Nanobody variants against the toxin CcdB

Target, CcdB from an unclassified Endozoicomonas: MSQFDVCLNTADNADKYPYIVVLQSSLIQFDDQSVVAPLSRSNRYKKALQVCPQTVVDDEEWMLVIPQLAAIPNHFIGKKVASMQEQRSNIISAIDRLFTGIG

Starting nanobody: QVQLQESGGGLVQPGGSLRLSCAASGFTIRSYAMYWVRQAPEKGLEWVSTIEAKSGTTYYKDSVKGRFTVSRDNAKNTLYLQMNSLKPEDAAQYYCARLQLDFDGFSYELHRGQGTQVTVSS

The site ran from the target's T10–N13 loop across the strand residues A70–P73 to the helical H75 and F76. The nanobody covered most of it with CDR3, while CDR1 met the loop and F76, and framework W47 lay against H75. Numbering is sequential along each chain.

All structures and effects on binding were computed, and none was measured. Each candidate changed one nanobody residue in the baseline, the best design up to that point.

1. Y35H replaced a CDR1 tyrosine that hydrogen-bonded to target T10 and leaned on F76. The predicted effect was weaker binding. The complex could not be modelled reliably, but the shorter histidine may have been unable to reach both partners.

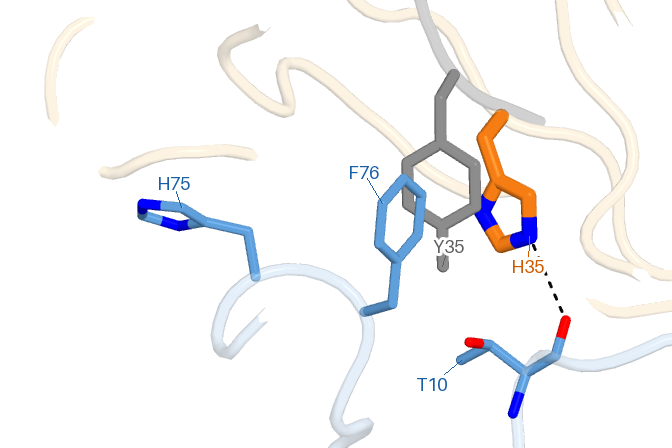
Y35H, with the old side chain gray, the new one orange and target T10, H75 and F76 blue. Dashes in these pictures mark polar contacts in a single prediction; the text follows the consensus of the predictions, so the two can differ.

2. F106G removed a CDR3 ring that rested on target L69. If I had to sum up the prediction, it was far better, and this became the baseline. Glycine only grazed target L69, A70 and A71, so I suspect relief of crowding or backbone strain.

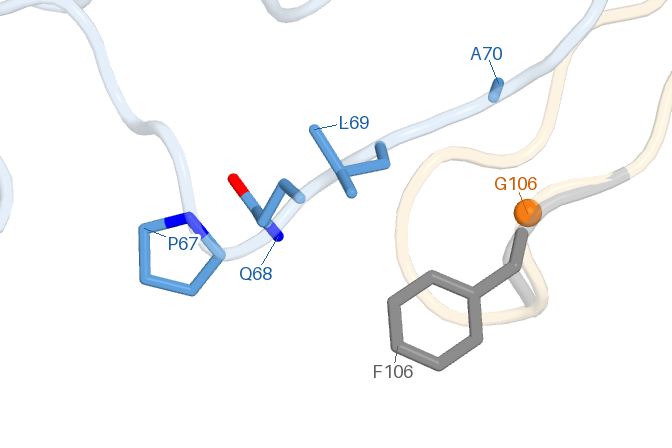
F106G beside target P67, Q68, L69 and A70.

3. F103M changed the CDR3 phenylalanine nestled among target Y17, I20, V36, A37, P38, Q68 and A70. Predicted affinity went sharply down. No dependable binding geometry emerged; a flexible methionine probably filled this hollow less well than a flat ring.

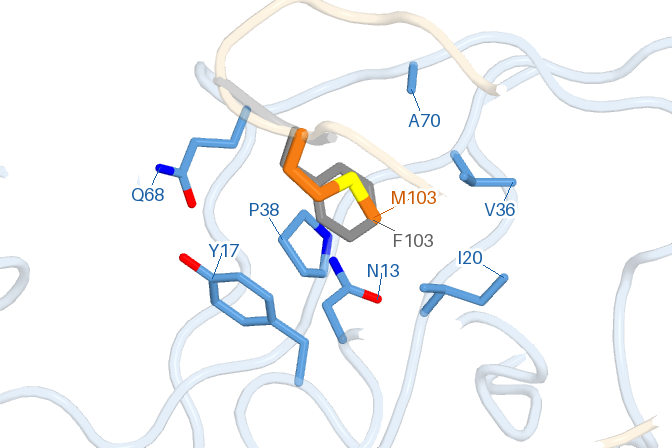
F103M among target Y17, I20, P38, Q68 and A70.

4. G106Y put tyrosine where glycine skimmed target L69, A70 and A71. Binding was expected to become much weaker. The nanobody's placement was uncertain, though an aromatic ring plausibly brought back the original phenylalanine's problem.

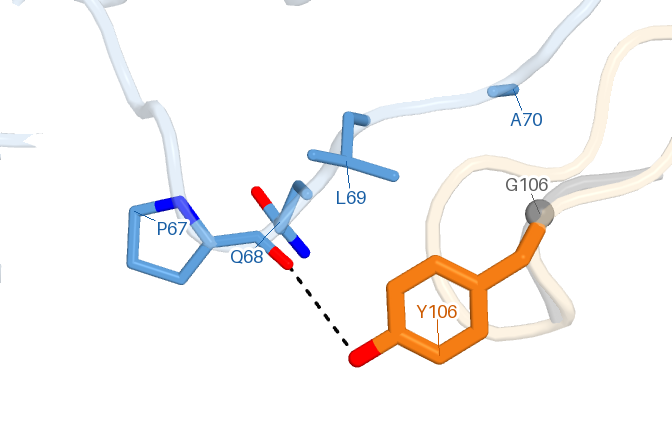
G106Y beside target P67, Q68, L69 and A70.

5. Y108N replaced the CDR3 tyrosine that hydrogen-bonded to target Q33 and covered I72 and P73. In short, the prediction was far worse. There was no trustworthy complex to inspect, but asparagine was presumably too small and polar for that nonpolar patch.

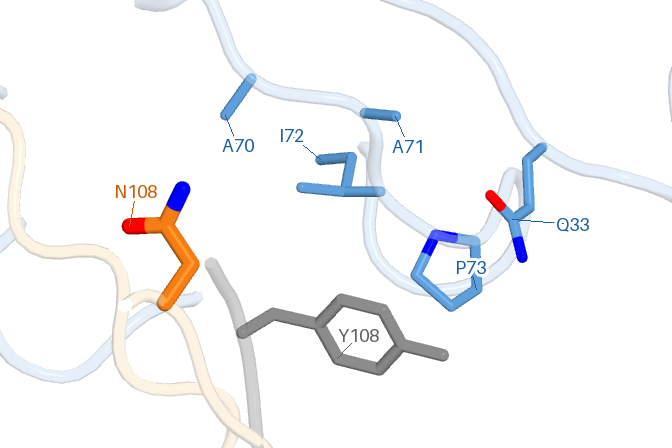
Y108N near target Q33, I72 and P73.

6. L99D changed a CDR3 leucine that touched target A11 and made a backbone-to-backbone hydrogen bond with D12. Computed affinity fell steeply. The binding mode was unresolved; I would guess that losing a hydrophobic side chain and adding negative charge near target D12 were both costly.

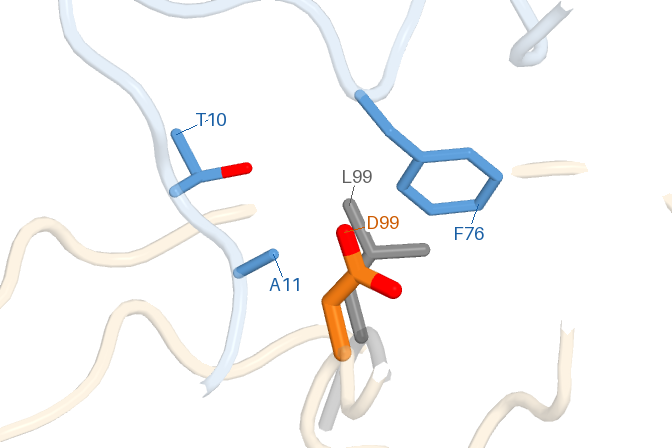
L99D laid onto the earlier design's pose, with target T10, A11 and F76.

7. Y108K exchanged the tyrosine contacting target Q33, I72 and P73 for lysine. The modelled result was much weaker binding. This candidate could not be placed with confidence, and a charged, flexible chain seemed a poor substitute for a ring lying on proline.

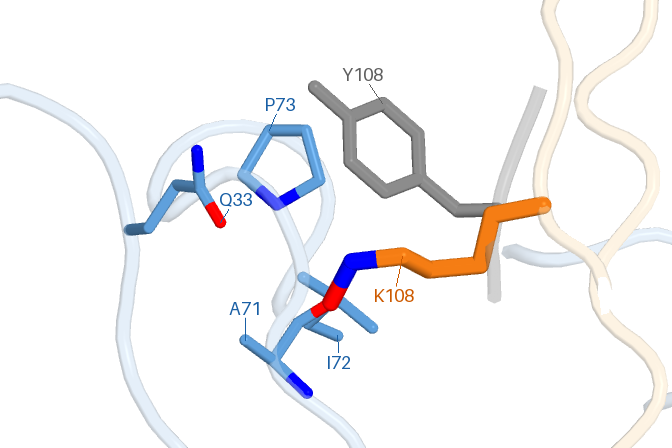
Y108K near target Q33, A71, I72 and P73.

8. Q100G removed a CDR3 side chain that lay against target D12. In a word, the prediction was worse. Glycine hardly reached D12, although nanobody R98 gained a salt bridge to it. Extra backbone freedom may have loosened this part of CDR3 enough to outweigh that gain.

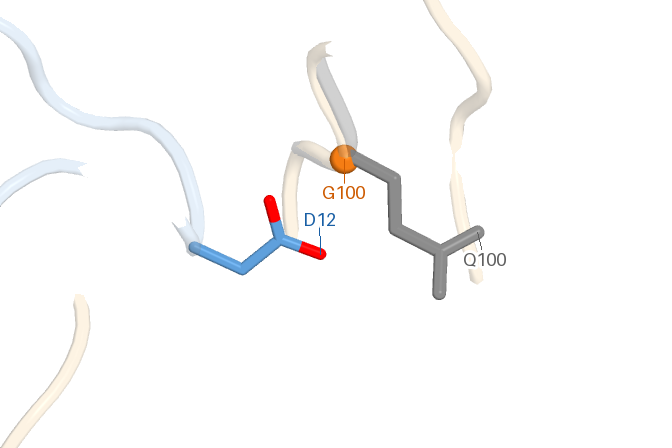
Q100G beside target D12.

9. A33W enlarged a CDR1 alanine that touched target T10. Predicted affinity went up, and the change joined F106G in the baseline. Tryptophan spread across target L8, T10 and G78, while E52 in CDR2 gained a salt bridge to target K79. The indole probably helped by burying surface that alanine had left open.

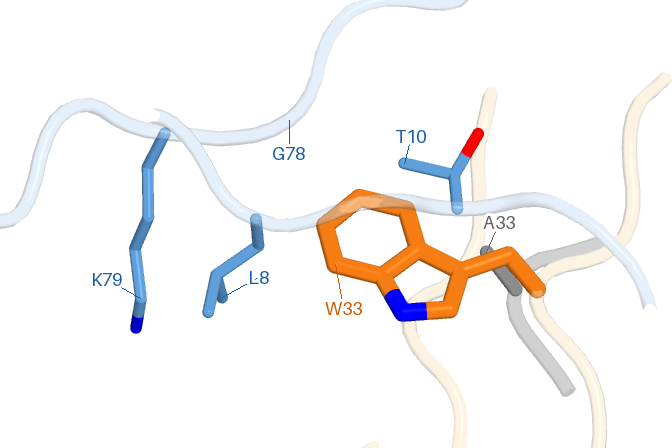
A33W with target L8, T10, G78 and K79.

10. G106W put tryptophan at the glycine lying lightly against target L69, A70 and A71. The expected effect was much weaker binding. No reliable arrangement was found, consistent with there being little room for a side chain here.

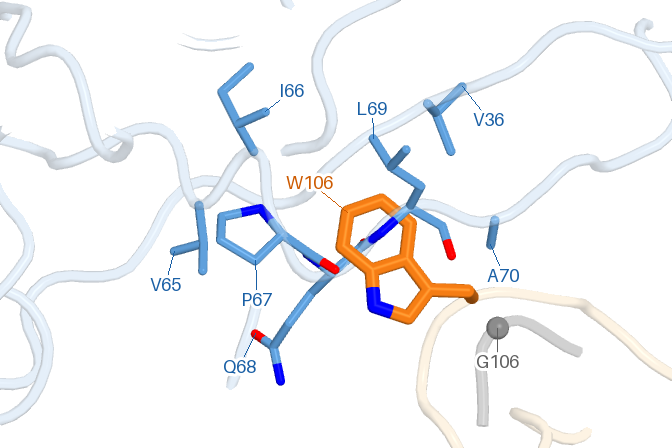
G106W laid onto the earlier design's pose, with target V36 and V65 through A70.

11. F103S substituted serine for the ring enclosed by target Y17, I20, P38, Q68 and A70. I would sum up this prediction as far worse. The modelled complex was too uncertain to read, but a small polar residue would presumably have left the hollow empty.

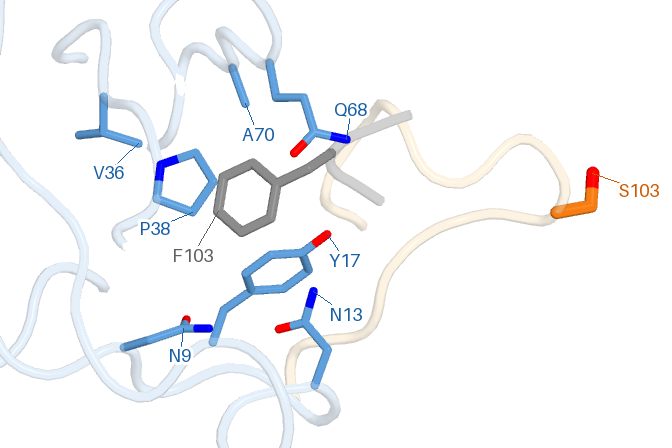
F103S laid onto the earlier design's pose, with target Y17, P38, Q68 and A70.

12. W33S shrank the tryptophan spanning target L8, T10 and G78. Computed affinity dropped a long way. Serine kept only T10, and the salt bridge from nanobody E52 to target K79 disappeared. This reversal supported the idea that the large ring helped seat that side of the nanobody.

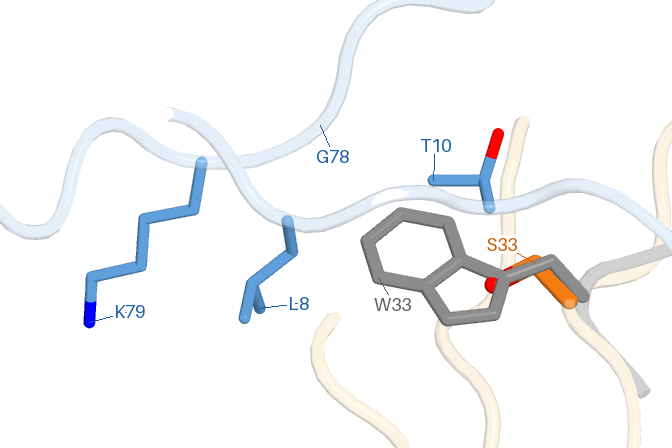
W33S with target L8, T10, G78 and K79.

13. L101I altered a CDR3 leucine that touched target A11 and formed backbone hydrogen bonds with D12 and N13. The predicted effect was stronger binding, and the change entered the baseline. Isoleucine kept A11 and the N13 bond, lost the D12 bond and reached target I72. Branching closer to the backbone may have given a snugger fit between the target's loop and strand.

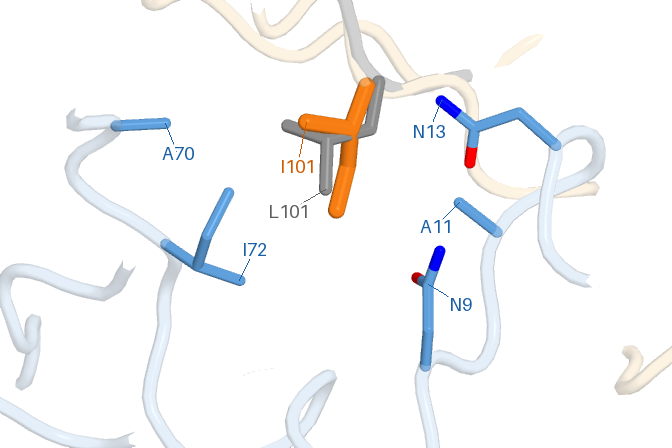
L101I among target A11, N13 and I72.

14. Q100A shortened the glutamine resting against target D12. In a word, the prediction was neutral, and the baseline kept glutamine. Alanine just brushed target A11 and D12; nanobody R98 gained contact with D12, while nanobody L99 lost contact with target F76. Since alanine was tolerated, glycine's earlier penalty probably came from flexibility more than from the missing amide.

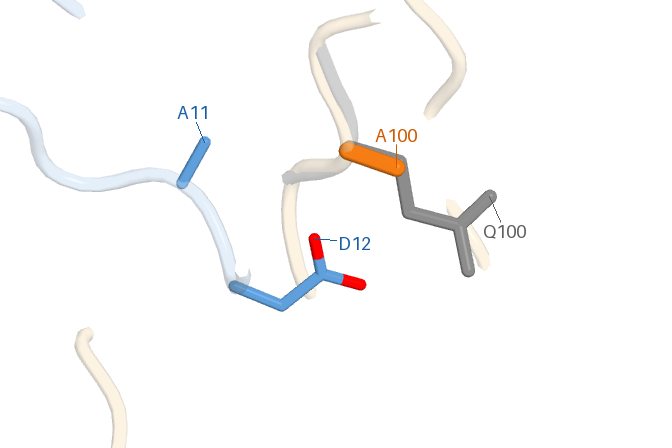
Q100A beside target A11 and D12.

15. G106M introduced an unbranched side chain where glycine grazed target L69, A70 and A71. Predicted affinity was markedly down. Methionine made only glancing contact with target P67, L69 and A70, while nanobody W33 lost target L8 and nanobody F103 lost target A70. Even a pliable side chain here apparently disturbed the wider fit.

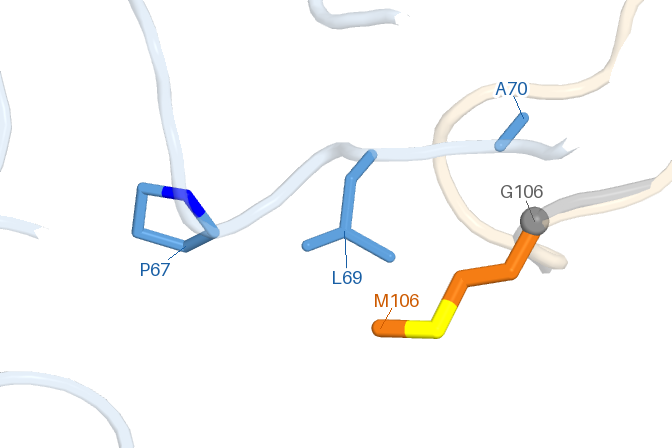
G106M beside target P67, L69 and A70.

16. F103R placed arginine where phenylalanine met target Y17, I20, P38, Q68 and A70. Binding was expected to weaken greatly. The geometry remained uncertain, but burying a charge in this largely nonpolar hollow would probably have been expensive.

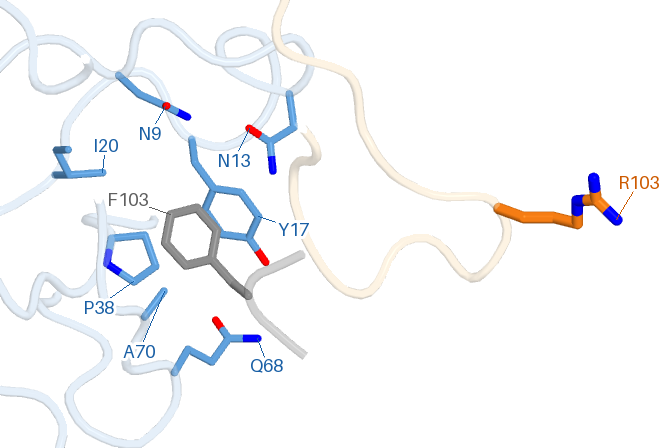
F103R laid onto the earlier design's pose, with target Y17, I20, P38, Q68 and A70.

17. Y108I replaced the tyrosine that, in this baseline, lay over target I72 and P73 without bonding to Q33. Put briefly, the prediction was far worse. Isoleucine only skimmed target A70, A71 and I72, and nanobody L99 lost contact with target F76. Hydrophobicity alone seemed insufficient without the ring's reach and flat face.

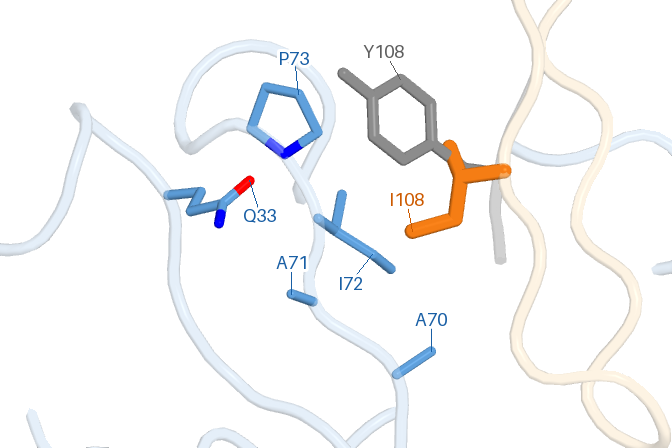
Y108I near target Q33, A70, A71, I72 and P73.

The best design was candidate 13, which carried A33W/L101I/F106G. It had a confidently modelled interface and was predicted to bind far better than the starting nanobody.

Final nanobody: QVQLQESGGGLVQPGGSLRLSCAASGFTIRSYWMYWVRQAPEKGLEWVSTIEAKSGTTYYKDSVKGRFTVSRDNAKNTLYLQMNSLKPEDAAQYYCARLQIDFDGGSYELHRGQGTQVTVSS

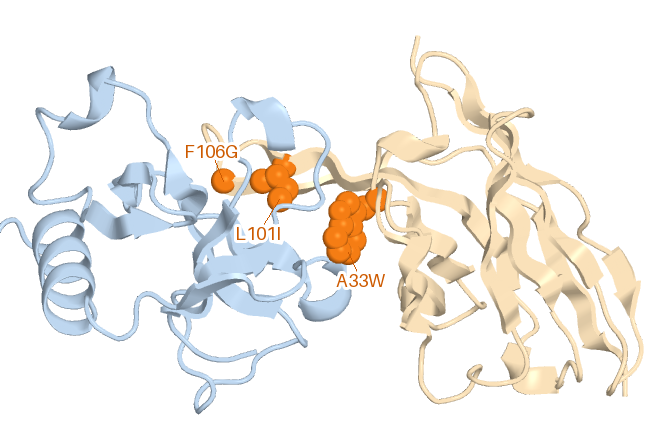
The final complex, with the target pale blue, the nanobody pale orange and the side chains that differ from the start as orange spheres.

Against this target, the predictions favored aromatic side chains at the nanobody's main anchors. In CDR3, these were F103, in the hollow around target Y17, I20 and P38, and Y108, over target I72 and P73. In CDR1, they were W33, across target L8, T10 and G78, and Y35, bridging target T10 and F76.

Along the target's A11–N13 stretch, they favored backbone hydrogen bonds supported by aliphatic side chains, with leucine at nanobody position 99 and isoleucine at 101. Position 100 accepted glutamine or alanine. Salt bridges from nanobody E52 to target K79 and from nanobody R98 to target D12 accompanied the best fit, though neither was tested directly.

At nanobody position 106, glycine was strongly preferred to every alternative tried, all of them large. The choices to avoid, by these predictions, were bulk at 106, glycine at 100, charge at 99, 103 or 108, and smaller or nonaromatic replacements for the anchoring rings.